Interviewer: How does an antibody grip a surface where charged side chains, exposed backbone and greasy patches lie side by side? That is the problem posed by this DUF2470 domain-containing protein from Microbacteriaceae.

The target sequence is: MTAFEPDVVAAILSHMNNDHPDDNLVIVRAFGAPDAERAAMVDLDTVGGTWTAWLVPEDETVQVVIPWPAGTIATRGEVRREIVALYDAASSALGLPARDHVG

The starting Fv, with heavy chain (HC) and light chain (LC) each numbered sequentially, is: VH: EVQLVESGGDLVKPGGSLKLSCAASGFTFNLYIMSWVRQTPDKRLEWVATILPLGGLTYYPDTVKGRFTISRDNAKNTLYLQMSSLKSEDTAMYYCTRLGGNDKNKNQARTYWGQGTSVTVSS VL: NIMMTQSPSSLAVSAGEKVTMNCKSSQSLYFRIHDIDFLAWYQQKPGQSPKLLIYWASNRASGVPDRFTGSGSGTDFTLTISSVQTEDLAVYYCHQYYRLSSWTFGGGTKLEIK

Co-folded model of the target and the binder:
Amino acid sequence: MTAFEPDVVAAILSHMNNDHPDDNLVIVRAFGAPDAERAAMVDLDTVGGTWTAWLVPEDETVQVVIPWPAGTIATRGEVRREIVALYDAASSALGLPARDHVG
Amino acid sequence: EVQLVESGGDLVKPGGSLKLSCAASGFTFNLYIMSWVRQTPDKRLEWVATILPLGGLTYYPDTVKGRFTISRDNAKNTLYLQMSSLKSEDTAMYYCTRLGGNDKNKNQARTYWGQGTSVTVSS
Amino acid sequence: NIMMTQSPSSLAVSAGEKVTMNCKSSQSLYFRIHDIDFLAWYQQKPGQSPKLLIYWASNRASGVPDRFTGSGSGTDFTLTISSVQTEDLAVYYCHQYYRLSSWTFGGGTKLEIK
Repeated sequence: MTAFEPDVVAAILSHMNNDHPDDNLVIVRAFGAPDAERAAMVDLDTVGGTWTAWLVPEDETVQVVIPWPAGTIATRGEVRREIVALYDAASSALGLPARDHVG
Repeated sequence: EVQLVESGGDLVKPGGSLKLSCAASGFTFNLYIMSWVRQTPDKRLEWVATILPLGGLTYYPDTVKGRFTISRDNAKNTLYLQMSSLKSEDTAMYYCTRLGGNDKNKNQARTYWGQGTSVTVSS
Repeated sequence: NIMMTQSPSSLAVSAGEKVTMNCKSSQSLYFRIHDIDFLAWYQQKPGQSPKLLIYWASNRASGVPDRFTGSGSGTDFTLTISSVQTEDLAVYYCHQYYRLSSWTFGGGTKLEIK
């Protein structure tokens, strides 16, 4: 099973892009686009997430596909857990301050 | 407790090849960006290569692009630098580096350097 | 590439004196998301590998004495040693890691004790 219901995907993407746009950037800089200046999450499934990253100096775009740290997952709650795990791993790899995950 | 131990440095002739290794311990290796940095005899530090945590993406300055290949074996916690078409200007101490760390207690964000391995390219 | 310019290239002072050295980048190193600058200072004593002194421009690494102070933001950064000790004999380097695909270092400042 490689897909979530479209409404679940849309809700998660809306949340990441509206409420956590800076998290997207941190994640893609660590795992696929180290020079990105903007990023948005554009898809997800049971095996990973997909982001678009905007590069400087030419403002090109690339897609970054990142597998979930835990491997294949099944539930919306697991997606949230995995995104938090990706952010924590990205923050550590980039040498950024730890973030409080309340909220 | 983080340790980075480089090996494989040697004396080689121009045009030769050499493979450097860096054994890593004390951290979850596959979560970190790793780099090679060299120090030339005039004591300048020059970035040589970077590899992202999963090993698929690599970056190089123009001075070594096409001649050097960074790689990693996440199962063995080992970073590599394959060097070919070596030139006298590649003579340097080569350091394995890891940037960062989780700063859950605010004083753990650190950059780590190994002790280095010496490469001399000379006729 | 982000160019890093360090000054002075060398200096000699008596123990107990204040030392200031500078690092300038050709582009801003400021990362607004975390309100930090991607600038580090390293100390390299004779015969040793570089050691981290300062990260995020102004944060001392664990075990670094209070006499070392990093300051500045954006493109202009300063390392200050308030009262130099004989063991501070070293070369000091600044390092930008804003561009993870193209790290650059300053040329170093050699500190000697008279």

Designer: It needs polar partners and nonpolar cover in close succession. At the start, the HC meets target F31, G32 and the helix bearing S92, while the LC reaches target D35, E37 and the G95–P97 loop. All structures and binding outcomes here are computed, not measured. Each trial is compared with the parent, the best design so far.

Interviewer: Does HC G101I strengthen the binder's hold on the target?

Designer: No, predicted binding gets weaker. This CDR-H3 glycine makes a backbone-to-backbone hydrogen bond with target S92, and with isoleucine no reliable bound arrangement emerges. A branched side chain may obstruct that close approach. Glycine stays.

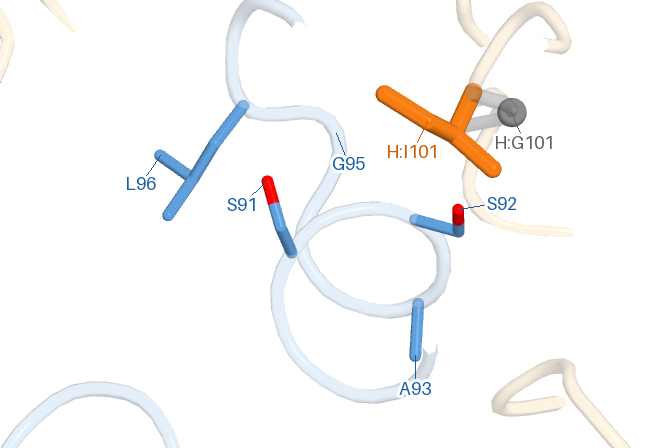
HC G101I near target S91, S92 and A93, with the old side chain gray, the new one orange and target residues blue. Dashes in these pictures mark polar contacts in a single prediction; the text follows the consensus of the predictions, so the two can differ.

Interviewer: Weaker or stronger: the binder with HC L31M/LC I33T?

Designer: Stronger, by prediction, so both enter the parent. In CDR-H1, methionine keeps leucine's contact with target A89 and also reaches target F31. In CDR-L1, threonine stays against target D22 but gives up isoleucine's contact with L25. LC F31 gains target L25 and R29, while LC R99 loses its salt bridge to target E37. A flexible nonpolar chain may suit the aromatic ring, and a hydroxyl the acid, but neither substitution can be credited alone.

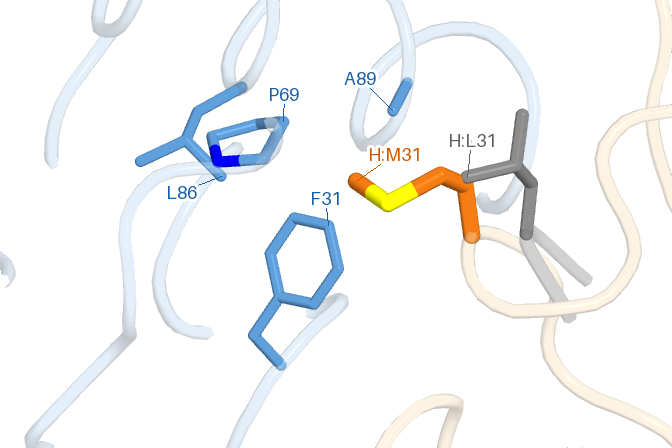
HC L31M beside target F31, P69, L86 and A89.

Interviewer: Would LC F31L be a gain or a loss for binding?

Designer: A large predicted loss. The CDR-L1 phenylalanine lies against target L25, R29 and L96, and the leucine variant cannot be placed with confidence. Being nonpolar is apparently not enough; a broad, flat ring may be needed to span those side chains.

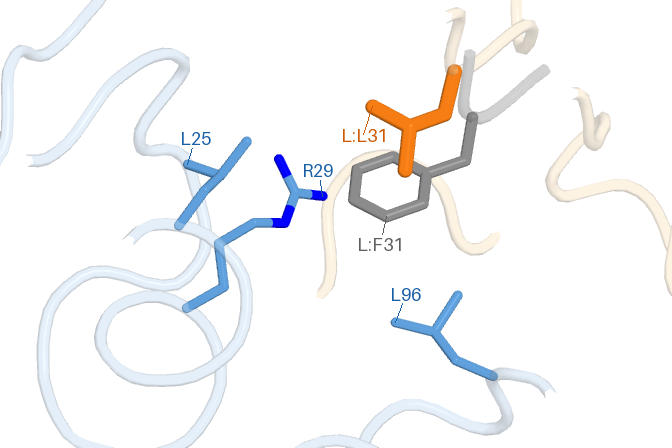
LC F31L among target L25, R29 and L96.

Interviewer: Does HC L99I tighten the grip?

Designer: Yes, it strengthens predicted binding and is carried forward. Leucine, at the base of CDR-H3, only grazes target S92 and A93, and isoleucine grazes just A93. Elsewhere, HC K104 gains contact with target A98, and LC R99 loses a salt bridge to target D35. The direct contacts don't explain the gain, though the different branching might reposition the loop.

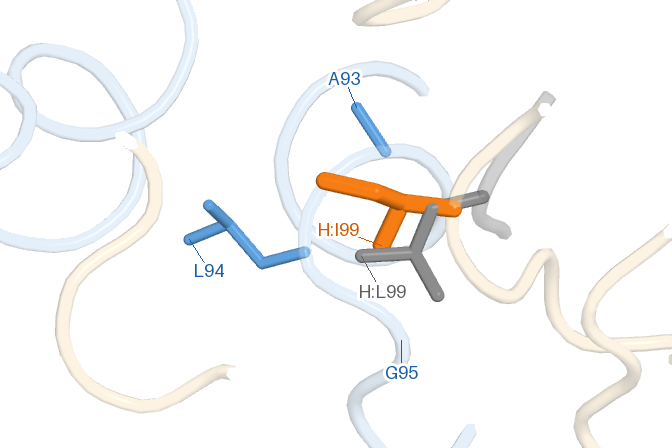
HC L99I near target A93, L94 and G95.

Interviewer: Is the binder weaker or stronger with LC H34Y?

Designer: Weaker in the model, so histidine remains. Both CDR-L1 rings hydrogen-bond to target Y87 and rest against L96 and P97. However, LC F31 loses target R29, and LC I36 loses target L96. Perhaps the larger ring keeps its own contacts by displacing its neighbors.

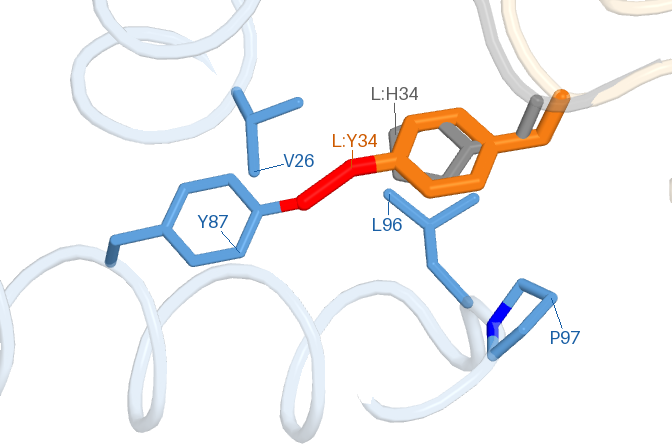
LC H34Y with target V26, Y87, L96 and P97.

Interviewer: Is LC W56F a gain or a loss?

Designer: A large loss, as computed. The CDR-L2 tryptophan covers target G95, L96 and P97 and hydrogen-bonds to the G95 backbone. Phenylalanine, smaller and lacking the ring NH, retains only L96. HC N102 also loses its hydrogen bond to target S91 and its packing against S92, and HC K104 leaves target A98. Tryptophan may therefore help seat CDR-H3 as well.

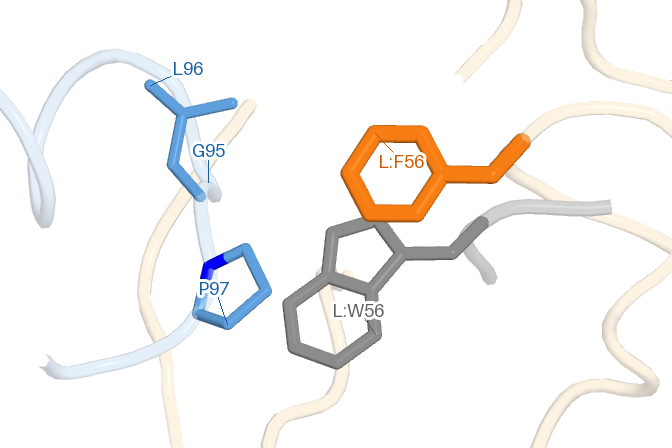
LC W56F against target G95, L96 and P97.

Interviewer: Does LC F31P improve the hold?

Designer: No, modelled binding gets much weaker. Proline makes no lasting target contact where phenylalanine touches L25, R29 and L96, and LC Y98 loses its hydrogen bond to target E37. As with leucine, the missing aromatic surface is a plausible cause, and proline may also distort the loop.

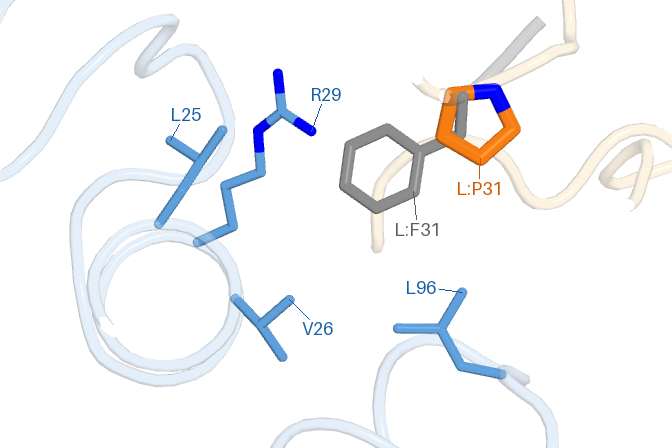
LC F31P near target L25, V26, R29 and L96.

Interviewer: Weaker or stronger with LC R99Q?

Designer: Weaker, the prediction says. This CDR-L3 arginine sits close to the like charge of target R29, but it touches D35 and, in the current parent, again forms a salt bridge with E37. Neutral glutamine keeps only the D35 contact. Attraction to the acidic patch seems to outweigh the repulsion, so arginine stays.

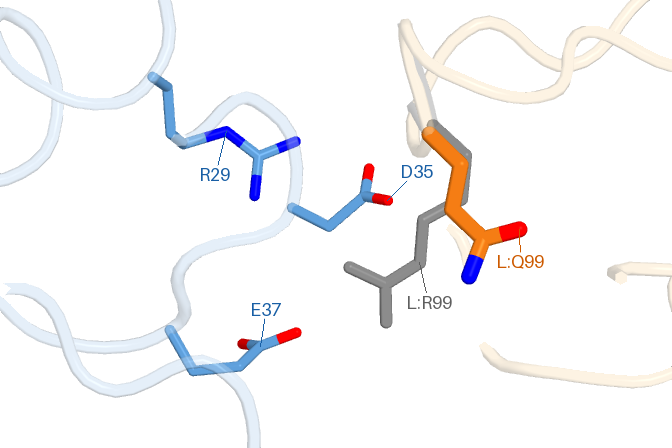
LC R99Q beside target R29, D35 and E37.

Interviewer: Would HC N102Y bring a gain or a loss?

Designer: A heavy loss is predicted. This CDR-H3 asparagine hydrogen-bonds to target S91 and the L96 backbone, bonds to S92 through its own backbone, and nestles against S92 and A98. Tyrosine merely brushes target L96 and A98. A compact amide probably fits this polar niche where a bulky ring cannot.

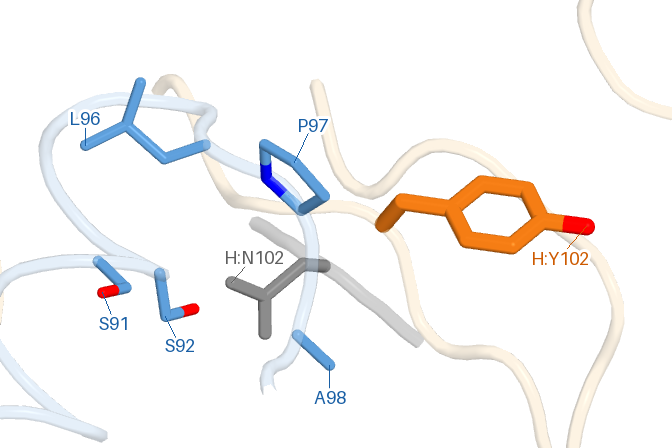
HC N102Y with target S91, S92, L96, P97 and A98.

Interviewer: Does LC W56M strengthen binding?

Designer: No, it is expected to weaken it. Methionine touches only target P97, giving up tryptophan's contacts with G95 and L96 and the backbone hydrogen bond. HC N102 again loses its bond to target S91, and LC H34 slips off target P97. A flexible chain seems unable to replace a broad ring that also donates a hydrogen bond.

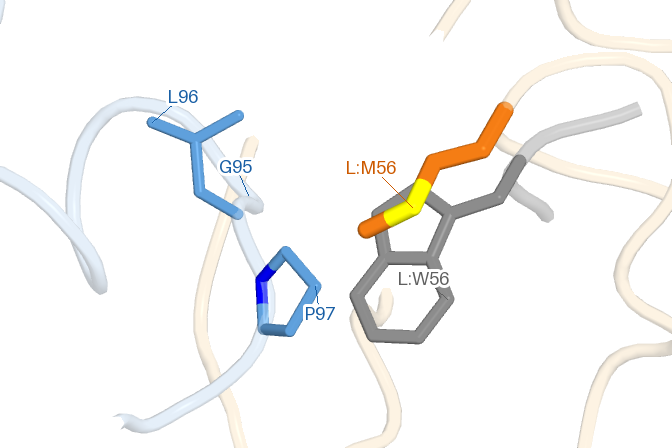
LC W56M against target G95, L96 and P97.

Interviewer: Weaker or stronger: the binder carrying HC Y32R/HC L52V?

Designer: Predicted to be weaker, and neither is kept. In CDR-H1, arginine preserves tyrosine's hydrogen bond to target S92 but loses the packing against A93. In CDR-H2, leucine rests on target F31 and G32, whereas the shorter valine only skims A30. LC R99 gains a salt bridge to target D35, but HC G101 loses its bond to target S92, and HC N102 loses its S91 bond and S92 packing. Either substitution, or both, could be responsible.

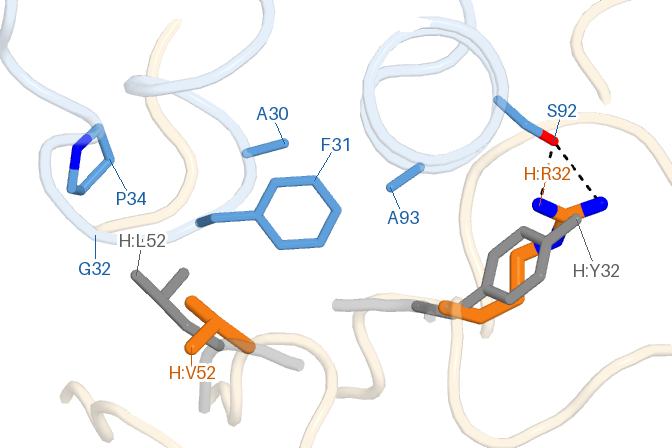
HC Y32R/HC L52V near target A30, F31, G32, P34, S92 and A93.

Interviewer: Gain or loss for LC S101F?

Designer: A large computed loss. The CDR-L3 serine touches target P34 and hydrogen-bonds to D35, while phenylalanine yields no dependable model of binding. It removes the hydroxyl and puts nonpolar bulk beside an acid, and both changes could hurt.

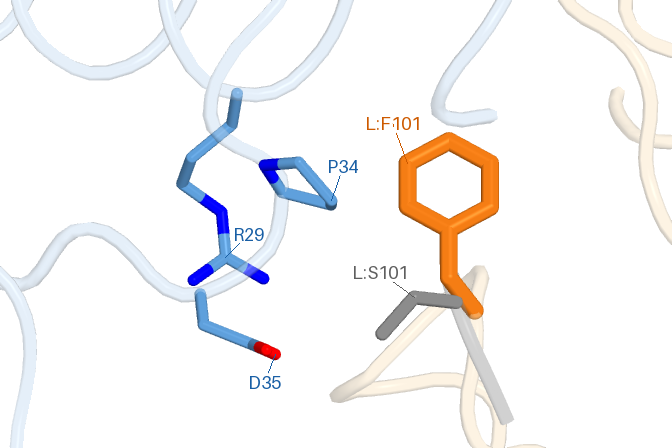
LC S101F beside target R29, P34 and D35.

Interviewer: Does LC W56D make the binder hold on better?

Designer: No, predicted binding weakens. Aspartate keeps no stable contact with target G95–P97. HC R110 takes up contact with G95 and L96, including a hydrogen bond to the G95 backbone, but HC G101 and N102 lose bonds to target S92, S91 and L96. Like phenylalanine and methionine, aspartate lacks the indole, which likely explains why all fall short, though the contacts don't explain why phenylalanine fares worst.

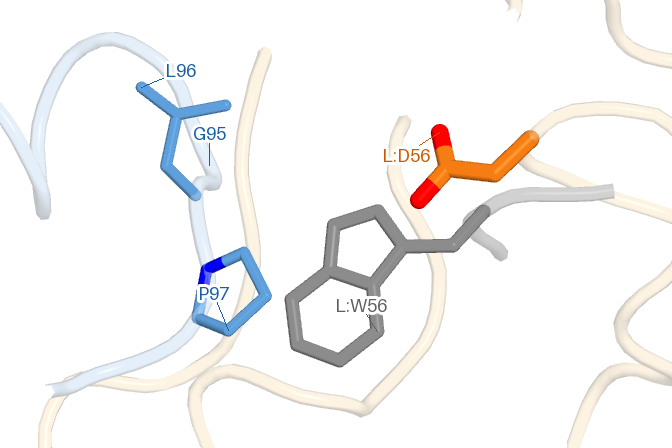
LC W56D near target G95, L96 and P97.

Interviewer: Weaker or stronger with LC F38M?

Designer: Stronger in the model, and methionine joins the parent. Both the old and new CDR-L1 side chains lie against target L96, so the contacts offer no explanation. A pliable nonpolar chain may simply fit the leucine more comfortably.

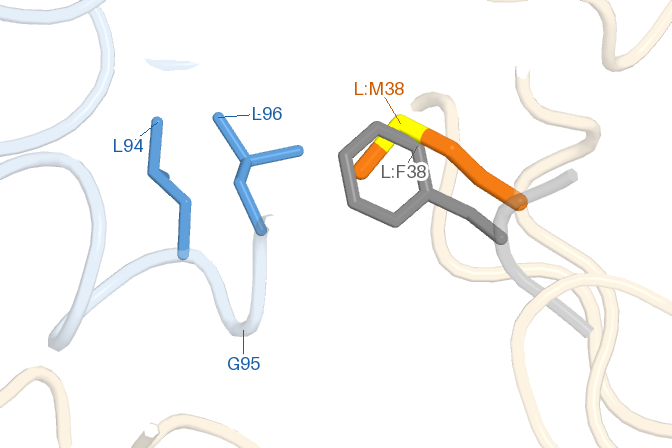
LC F38M beside target L94, G95 and L96.

Interviewer: Would LC L100P be a gain or a loss?

Designer: A predicted gain, and it is kept. Proline retains leucine's contact with target P34 but gives up L94. Meanwhile, HC A109 gains target G95, LC F31 gains target V26, and LC R99 forms a salt bridge with target D35. Proline's restricted backbone may hold CDR-L3 in a shape that serves the surrounding contacts.

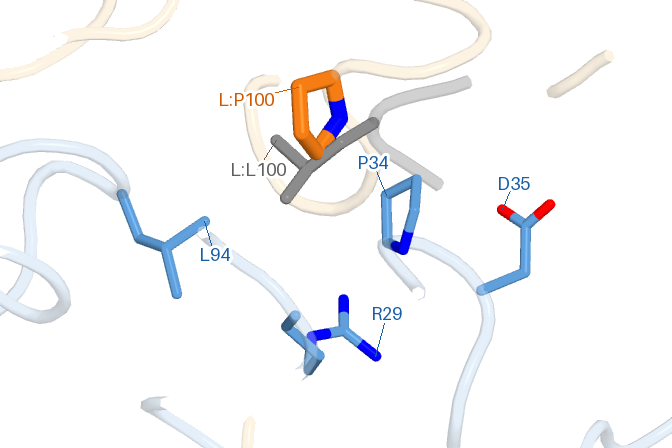
LC L100P near target R29, P34, D35 and L94.

Interviewer: Which design comes out best overall?

Designer: The one with HC L31M/HC L99I/LC I33T/LC F38M/LC L100P. It is predicted to bind far better than the start, with a confidently modelled interface.

Its sequence is: VH: EVQLVESGGDLVKPGGSLKLSCAASGFTFNMYIMSWVRQTPDKRLEWVATILPLGGLTYYPDTVKGRFTISRDNAKNTLYLQMSSLKSEDTAMYYCTRIGGNDKNKNQARTYWGQGTSVTVSS VL: NIMMTQSPSSLAVSAGEKVTMNCKSSQSLYFRTHDIDMLAWYQQKPGQSPKLLIYWASNRASGVPDRFTGSGSGTDFTLTISSVQTEDLAVYYCHQYYRPSSWTFGGGTKLEIK

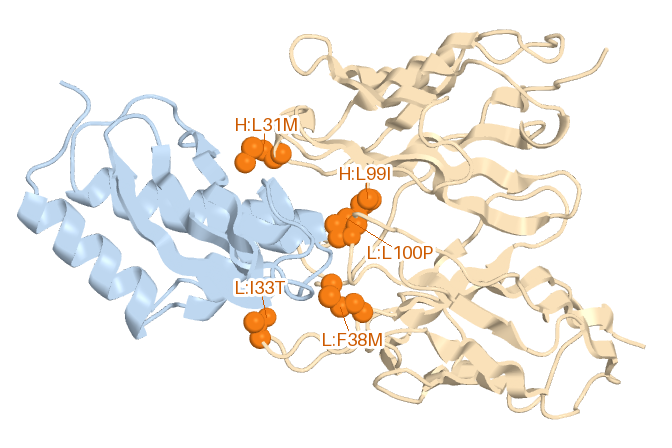
The whole final complex, with the target pale blue, the binder pale orange and side chains that differ from the start as orange spheres.

Interviewer: So what does this target want from a binder?

Designer: The predictions favor nonpolar cover around target L96, framed by well-placed hydrogen bonds. That means tryptophan at LC 56 for the G95–P97 loop, phenylalanine at LC 31 across target L25, V26, R29 and L96, histidine at LC 34 and methionine at LC 38. Near target S91 and S92, they favor a close-fitting glycine at HC 101 and a compact amide at HC 102. The acidic patch at target D35 and E37 suits a positive charge at LC 99 and a small hydroxyl at LC 101.

Isoleucine at HC 99 and proline at LC 100 are also favored, possibly for loop shape. HC M31 with LC T33 is supported only as a pair, as is keeping HC Y32 with HC L52. The predictions argue against shrinking the rings at LC 31 and 56, neutralizing LC R99, or adding bulk at HC 101, HC 102, LC 34 or LC 101.